# Antibody substitutions at the surface of a (2Fe-2S)-binding protein

The antibody Fv in this study covered a mixed surface on its target, a (2Fe-2S)-binding protein from Betaproteobacteria: a loop rich in glycine and cysteine, a neighbouring helix and the C-terminal tail. All structures and outcomes described here came from computational predictions of the interface, and none was measured.

Target sequence: MPIVKFIDLEGAEHTVEAEIGQSVMQVGIANLVPDLVSECGGNCACASCHALVDEGWLDRLEPPQQLEADMLTCVQDYRSNSRLTCQIKMRPELDGLIVRVVNNGY

Starting antibody: VH: QVQLVESGGGLVQPGGSLRLSCAASGFDMSRSVVSWVRQAPGKGLEWVSAIIGRLGSPYYADSVKGRFTISRDNSKNTLYLQMNSLRAEDTAVYYCARRGIRKDSFGAFDVWGQGTLVTVSS VL: QSALTQPASVSGSPGQSITISCTGTSSNIGGGNSVSWYQQHPGKAPKLMIYGVSNRASGVSNRFSGSKSGNTASLTISGLQAGDEADYYCSSVVANTAETVFGTGTKVEIK

Co-folded model of the target and the binder:
């Protein structure tokens, strides 16, 4: 099973196992990663699952689809490595993915 | 403090055009999801169109695609709906509404204008 | 694209509880979708009552509660009062689209 490393707002690392096909958001919430939430249910209807993908991993992800890209322009601290974690599905090639939780104003 | 105010409704003949405006205060439209929602007399609510974030990408219901154009003027914090090739079934009160993206209203329309009436009749 | 199904009307006596159903599909209600509820008095704009299935909007009485099971969401109004007489609409965002779908609307009557 691939692993994901979440870095929380205090810099603590949470290394967790993911099932293939889970979203990164689902993995983080299921493992109680602090401050990662899914208020809209992961339907790309809000920005609550916004996080930063480690720059070394960014090129291994498919670029955001148009709706995600639009929603990302609404977040507080939008950056070039910003993603909505509900839109990233775990696959074997993402084993070791690093994601940093950000303050989305929650 | 947060407010949406629609204007531009009126009587128009079938096949005609009309432009609606929605002025926002108390928040920045360019960082928001802002929508048009309409309600025909005595009927329910129907989503019409939305514009999302700084990119300003437009989204439309199938019933209005190709006839309506949503746009925004960021310098005036104002949303527009250009309605062309109007039909009798477009008769409705048109509301401007903000869809919340934060803690206190995720995915829901938390701010509504008062509405502006569009009547399409001969 | 299809409206969510609600009963045309629900009635109750003052002080009673009533429940309004909102039925859709796995793509708009049952798939983890956020559901919201709006109250609309005649001649007025809709007012947000419930968001995220079960969260009350700011200033909304705890007499209003929301829930979801399968493809059906429910709004319950307890301690029914005259001011609750209005039209009620459910709504959800269709998964991974910008589209919002509304229910057909329910008139709540106090008898």
């Amino acid at each position: 099973m691939p692993i994901v490393k979440f870095i929380d707002l205090e810099g603590a690392e949470h290394t967790v196992e993911a099932e293939i096909g889970q979203s990164v958001m689902q993995v983080g919430i299921a493992n109680l990663v602090p401050d990662l939430v899914s208020e809209c249910g992961g339907n790309c209807a809000c920005a609550s699952c916004h996080a930063l993908v480690d720059e070394g991993w960014l090129d291994r992800l498919e670029p955001p689809q148009q709706l995600e890209a639009d929603m990302l322009t609404c977040v507080q601290d939008y950056r070039s490595n910003s993603r909505l974690t509900c839109q990233i599905k775990m696959r074997p090639e993402l084993d070791g993915l690093i994601v940093r939780v950000v303050n989305n104003g929650y | 403090q947060v407010q949406l105010v629609e204007s531009g409704g009126g009587l128009v003949q079938p096949g005609g055009s009309l432009r609606l405006s929605c002025a926002a205060s108390g928040f920045d439209m360019s960082r928001s999801v802002v929508s048009w929602v309409r309600q025909a007399p005595g009927k329910g609510l129907e989503w019409v169109s939305a514009i999302i974030g700084r990119l300003g990408s437009p989204y439309y219901a199938d019933s209005v695609k190709g006839r309506f154009t949503i746009s925004r003027d960021n310098s005036k914090n104002t949303l527009y709906l250009q309605m062309n090739s109007l039909r009798a079934e477009d008769t409705a009160v048109y509301y401007c509404a903000r869809r919340g993206i934060r803690k206190d209203s995720f995915g829901a329309f938390d701010v509504w204008g008062q509405g502006t009436l569009v009547t399409v009749s001969s | 694209q299809s409206a969510l199904t609600q009963p045309a009307s629900v009635s109750g006596s003052p002080g009673q509880s009533i429940t309004i159903s909102c039925t859709g599909t796995s793509s708009n209600i049952g798939g983890g979708n956020s559901v919201s509820w709006y109250q609309q008095h005649p001649g007025k704009a809709p007012k947000l009552m419930i968001y995220g299935v079960s969260n009350r909007a700011s200033g909304v009485s705890n007499r209003f509660s929301g829930s979801k099971s399968g493809n059906t969401a429910s709004l319950t109004i307890s301690g029914l009062q005259a001011g609750d007489e209005a039209d009620y609409y459910c709504s959800s965002v269709v998964a991974n689209t910008a589209e919002t779908v509304f229910g057909t609307g329910t008139k709540v009557e106090i008898k």

Residues are numbered sequentially along each chain, not by an antibody scheme. At the start, CDR-H2 lay along the target helix from Gln66 to Cys74, CDR-L3 met the loop around Asn43, and CDR-H3 reached the loop, the helix and the terminal Tyr106. Each mutant was compared with its parent, the best design up to that point.

## 1. Heavy-chain V33Y

V33Y, in CDR-H1, was predicted to be beneficial. Valine had only grazed target Met71, and tyrosine found no stable partner, while heavy-chain Arg99 lost its hydrogen bond to the backbone of target Ala45. These contacts did not explain the gain. The mutant became the parent.

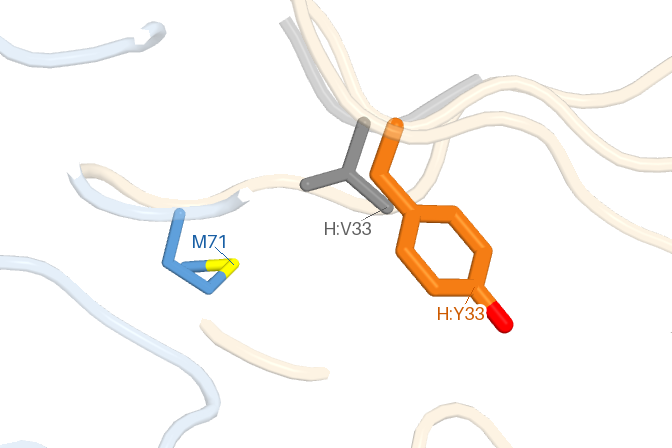
Heavy-chain V33Y beside target Met71, with the old side chain in gray, the new one in orange and the target in blue. Each close-up shows one of several predicted models, with close polar atoms joined by dashes; the discussion ignores those that don't recur across predictions.

## 2. Heavy-chain K103W with light-chain N96Y and A98I

Together, K103W in CDR-H3 and N96Y and A98I in CDR-L3 were predicted to be very harmful. Heavy-chain Trp103 added packing against target Glu39, and light-chain Ile98 settled against Leu67. However, light-chain Tyr96 lacked asparagine's hydrogen bond to target Gln87, and the heavy-chain Ile101 backbone lost its bond to Tyr106. Extra packing may have been a poor exchange for polar contacts, though no single substitution could be blamed.

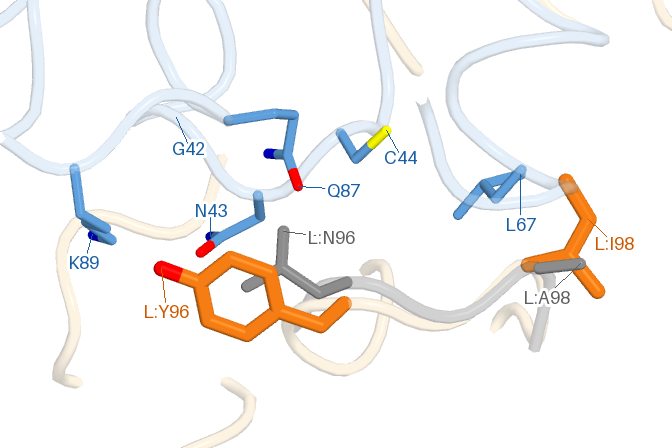
Light-chain N96Y and A98I with target Asn43, Leu67 and Gln87.

## 3. Heavy-chain Y59F, K103R and G107N

The combination of Y59F, K103R and G107N was predicted to be deleterious. In CDR-H2, Phe59 lay against target Leu67 and Asp70 but had no hydroxyl to bond with the Asp70 carboxylate. In CDR-H3, Arg103 rested on target Tyr106 as lysine had, Asn107 gained a hydrogen bond to the Ala45 backbone, and Ile101 lost its bond to Tyr106. The missing hydroxyl was a plausible cause, but was not tested alone.

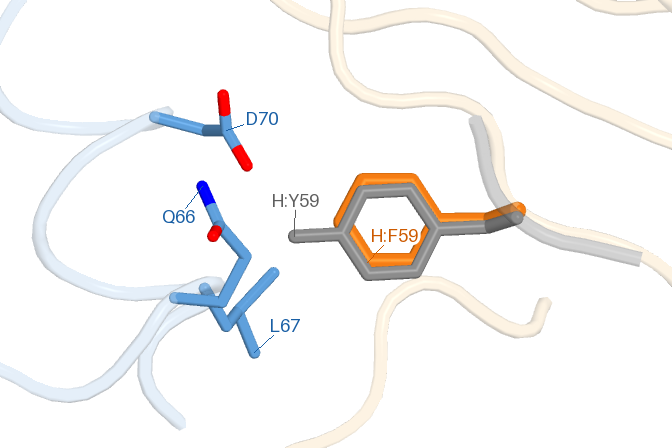
Heavy-chain Y59F with target Gln66, Leu67 and Asp70.

## 4. Heavy-chain G107K

On its own, G107K was predicted to be strongly deleterious. The CDR-H3 glycine had scarcely reached target Ala45, whereas lysine pressed against Ala45 and Cys46. Light-chain Asn96 also lost its hydrogen bond to target Gln87. A long, charged side chain probably fitted poorly so close to this uncharged stretch of loop.

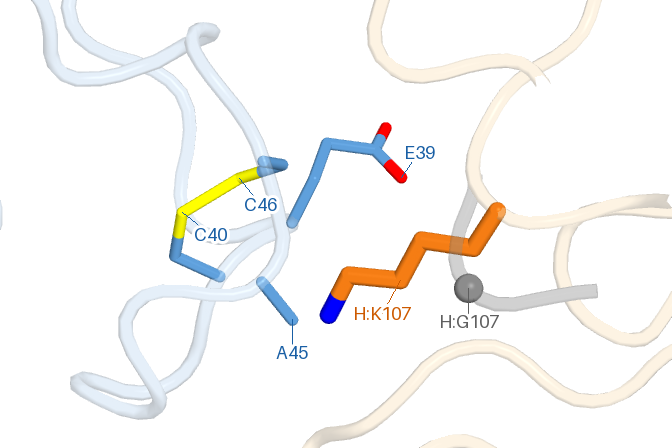
Heavy-chain G107K with target Glu39, Cys40, Ala45 and Cys46.

## 5. Heavy-chain G53Q and Y59S with light-chain A95L

The mutant carrying G53Q, Y59S and A95L was predicted to be very harmful. In the parent, CDR-H2 Gly53 had skimmed the target helix, Tyr59 had hydrogen-bonded to target Asp70, and CDR-L3 Ala95 had brushed Asn43. The mutant could not be placed reliably on the target, so its contacts were unknown. Crowding and loss of the tyrosine were both possible explanations.

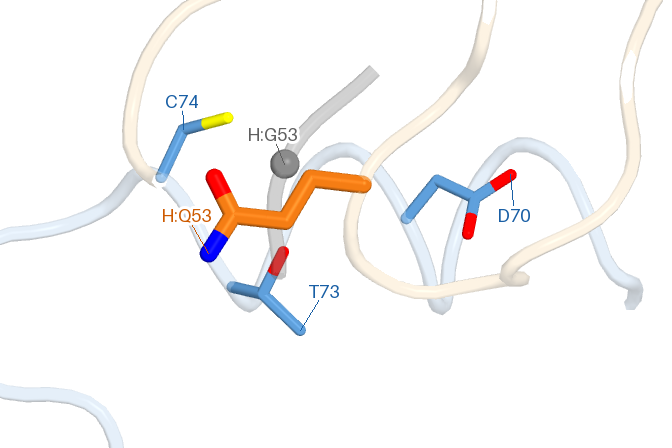
Heavy-chain G53Q laid onto the parent's pose, with target Asp70, Thr73 and Cys74.

## 6. Light-chain G32I

G32I, in CDR-L1, was predicted to be neutral. Glycine had made glancing contact with target Cys40, Gly41 and Asn43, and isoleucine packed against Asn43 alone. There was apparently room for a branched side chain, but it earned little, and the parent still carried only V33Y.

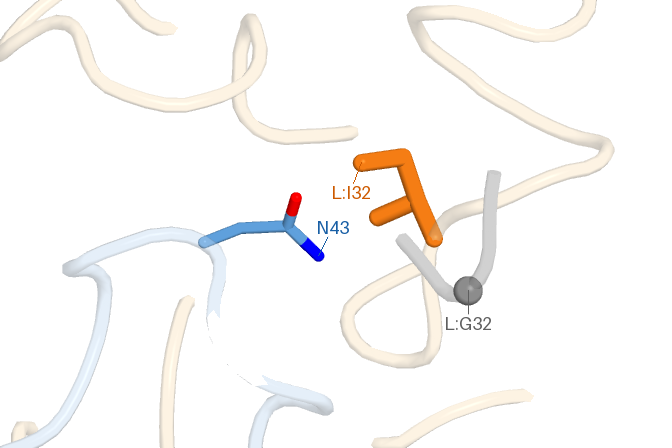
Light-chain G32I with target Asn43.

## 7. Light-chain T97G

Removing a CDR-L3 side chain through T97G was predicted to be harmful. Neither residue had more than marginal contact with the target. Next door, however, light-chain Asn96 lost its backbone pairing with target Asn43, and heavy-chain Ile52 and Tyr59 lost some packing on the helix. Threonine may have steadied a loop shape that the more flexible glycine could not hold.

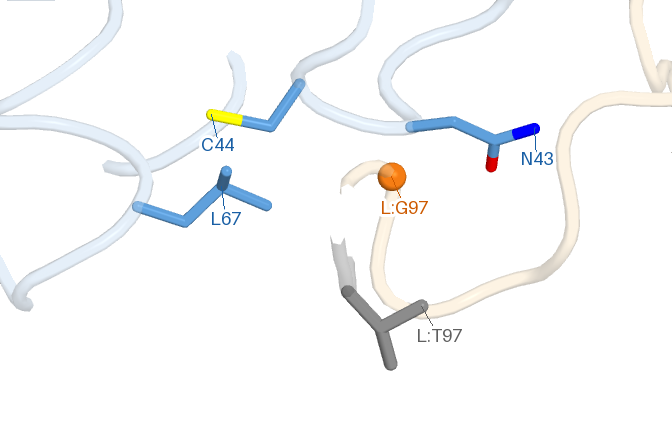
Light-chain T97G with target Asn43, Cys44 and Leu67.

## 8. Heavy-chain S32L and L55E with light-chain N33Y

A strongly deleterious effect was predicted for S32L, L55E and N33Y together. CDR-H1 Leu32 remained at the fringe of target Cys74, and CDR-L1 Tyr33 gained packing on Gly41. In CDR-H2, Leu55 had covered target Ala69, Asp70 and Thr73, but glutamate held no lasting contact, and packing on target Met71 and Gln66 was lost elsewhere. Repulsion from Asp70 was a reasonable suspect, although the substitutions were not separated.

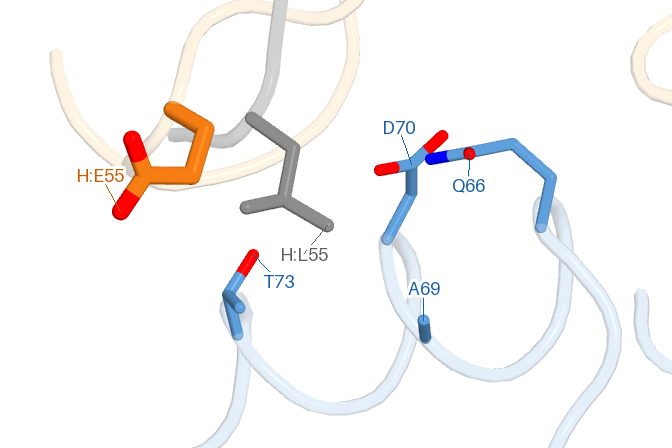
Heavy-chain L55E with target Gln66, Ala69, Asp70 and Thr73.

## 9. Heavy-chain I52Y

I52Y, in CDR-H2, was predicted to be very harmful. Isoleucine had sat against target Asp70 and Met71, and tyrosine reached Leu67 and Cys74 as well. The broader contact did not account for the decline; perhaps the rigid ring crowded a space suited to a smaller aliphatic group.

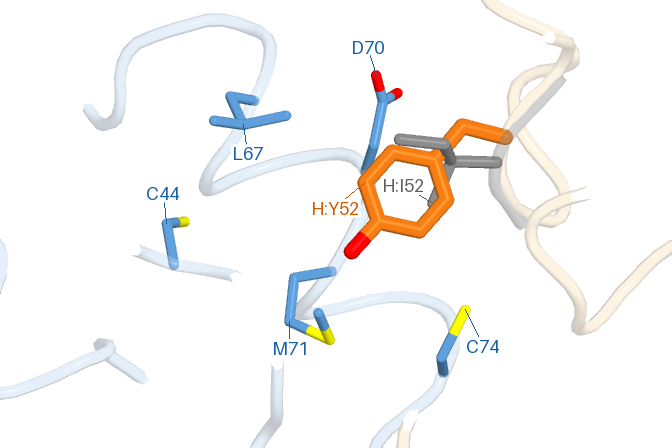
Heavy-chain I52Y with target Leu67, Asp70, Met71 and Cys74.

## 10. Heavy-chain R54H

The CDR-H2 substitution R54H was predicted to be harmless. Histidine gave up arginine's hydrogen bond to the backbone of target Thr73, but kept both the packing and the bond from its own backbone to that residue. The arginine side-chain bond therefore seemed dispensable. The parent was retained.

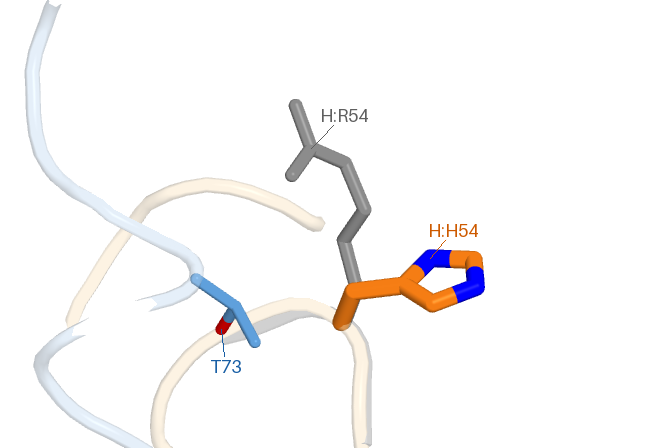
Heavy-chain R54H with target Thr73.

## 11. Heavy-chain R102L

In CDR-H3, R102L was predicted to be neutral. Arginine had lightly touched target Cys74, Gln76 and Tyr106, whereas leucine packed against Ala47. Heavy-chain Ile101 switched its backbone hydrogen bond from target Tyr106 to Ala47. Gains and losses may have cancelled, and the substitution was not kept.

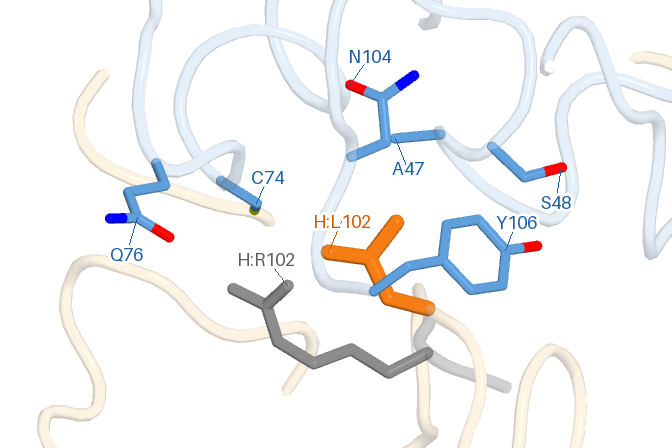
Heavy-chain R102L with target Ala47, Cys74, Gln76 and Tyr106.

## 12. Light-chain G32Y

G32Y was predicted to be helpful. Where glycine had hardly met the target, tyrosine lay across Gly41, Gly42 and Asn43. Light-chain Asn33 gained packing and a backbone pairing with target Cys40, and heavy-chain Phe106 reached Cys46. Glycines leave their backbone exposed, and a flat ring probably covered that surface better than isoleucine had. G32Y joined V33Y in the parent.

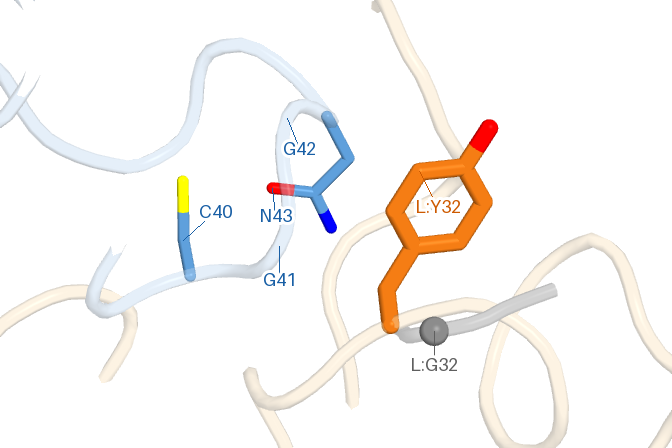
Light-chain G32Y with target Cys40, Gly41, Gly42 and Asn43.

## 13. Heavy-chain R102M and K103H with light-chain S34T

As a set, R102M, K103H and S34T were predicted to be beneficial. In this parent, heavy-chain Arg102 had bonded to the target Cys74 backbone; flexible, nonpolar methionine instead nestled among Ala47, Ser48, Asn104 and Tyr106. Heavy-chain His103 kept lysine's contact with target Tyr106, added Gly105, and hydrogen-bonded to the Asn104 backbone and, through its own backbone, to Glu39. CDR-L1 Thr34 preserved serine's bond to target Asn43 and added packing on Cys40.

Heavy-chain Ile101 again switched its bond to target Ala47, a shift that had brought no net gain with R102L. The credit could not be divided, and all three substitutions entered the parent.

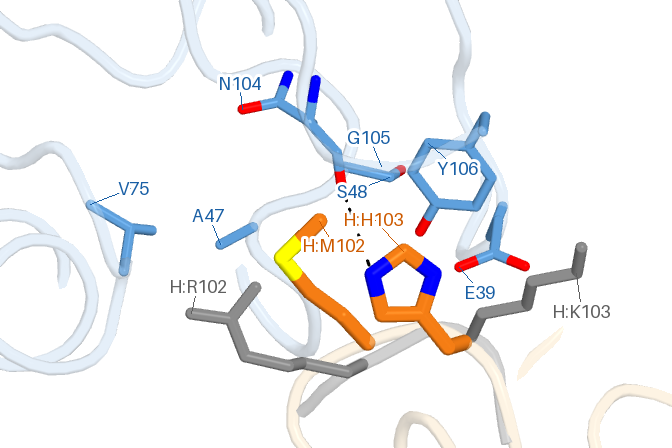
Heavy-chain R102M and K103H with target Glu39, Ala47, Ser48, Asn104, Gly105 and Tyr106.

## 14. Heavy-chain M102I

A neutral effect was predicted for M102I. Isoleucine kept methionine's packing on target Ala47, Ser48 and Asn104 but missed Tyr106, while heavy-chain His103 engaged Glu39 further. Either nonpolar side chain seemed acceptable, and methionine stayed.

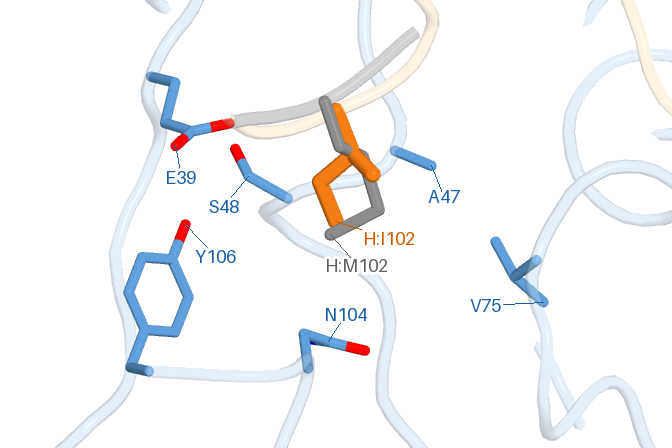
Heavy-chain M102I with target Ala47, Ser48, Asn104 and Tyr106.

## 15. Light-chain Y32R

Y32R was predicted to be strongly deleterious. Tyrosine's packing across target Gly41 to Asn43 gave way to faint contacts. Light-chain Thr34 lost its hydrogen bond to target Asn43, and heavy-chain His103 lost its backbone bond to Glu39. Taken with G32I, this suggested that the loop rewarded an aromatic face more than bulk alone. Tyrosine was kept.

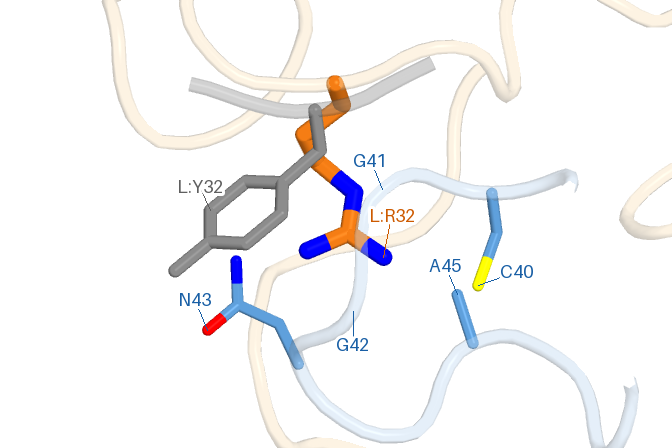
Light-chain Y32R with target Cys40, Gly41, Gly42, Asn43 and Ala45.

## The resulting design

The best design was mutant 13, carrying heavy-chain V33Y, R102M and K103H with light-chain G32Y and S34T. It was predicted to be far better than the starting antibody, and its interface was modelled with confidence.

Final antibody: VH: QVQLVESGGGLVQPGGSLRLSCAASGFDMSRSYVSWVRQAPGKGLEWVSAIIGRLGSPYYADSVKGRFTISRDNSKNTLYLQMNSLRAEDTAVYYCARRGIMHDSFGAFDVWGQGTLVTVSS VL: QSALTQPASVSGSPGQSITISCTGTSSNIGGYNTVSWYQQHPGKAPKLMIYGVSNRASGVSNRFSGSKSGNTASLTISGLQAGDEADYYCSSVVANTAETVFGTGTKVEIK

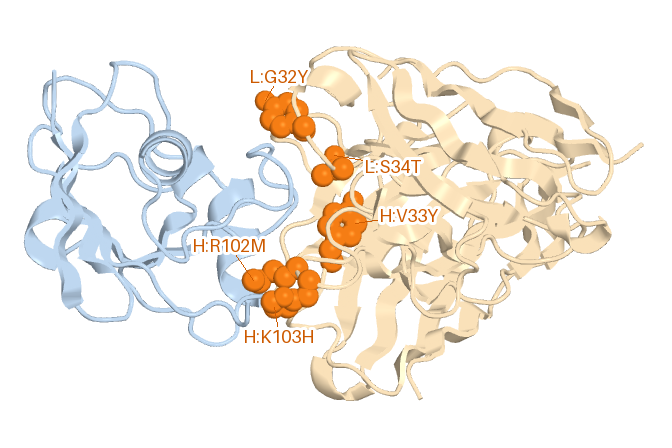
The whole final complex, with the target in pale blue, the antibody in pale orange and side chains that differ from the start as orange spheres.

## What this target wanted from a binder

Along the target helix, the predictions favored aliphatic side chains at heavy-chain Ile52 and Leu55, with the hydroxyls of heavy-chain Ser57 and Tyr59 directed at target Asp70. Near the tail, they favored nonpolar methionine or isoleucine at heavy-chain 102 beside a hydrogen-bonding His103, a pairing tested only alongside light-chain Thr34. Heavy-chain Tyr33 also helped, for no evident reason.

At the glycine-rich loop, they favored an aromatic ring at light-chain 32, backbone pairing from light-chain Asn33 and Asn96, and small polar side chains bonding to target Asn43 and Gln87.

The clearest things to avoid were tyrosine at heavy-chain 52, lysine at heavy-chain 107, glycine at light-chain 97 and arginine at light-chain 32. Less directly, the combined mutants argued against an acid at heavy-chain 55 and against losing heavy-chain Tyr59. Across the site, the predictions appeared to favor a matching shape and intact hydrogen bonds over added bulk.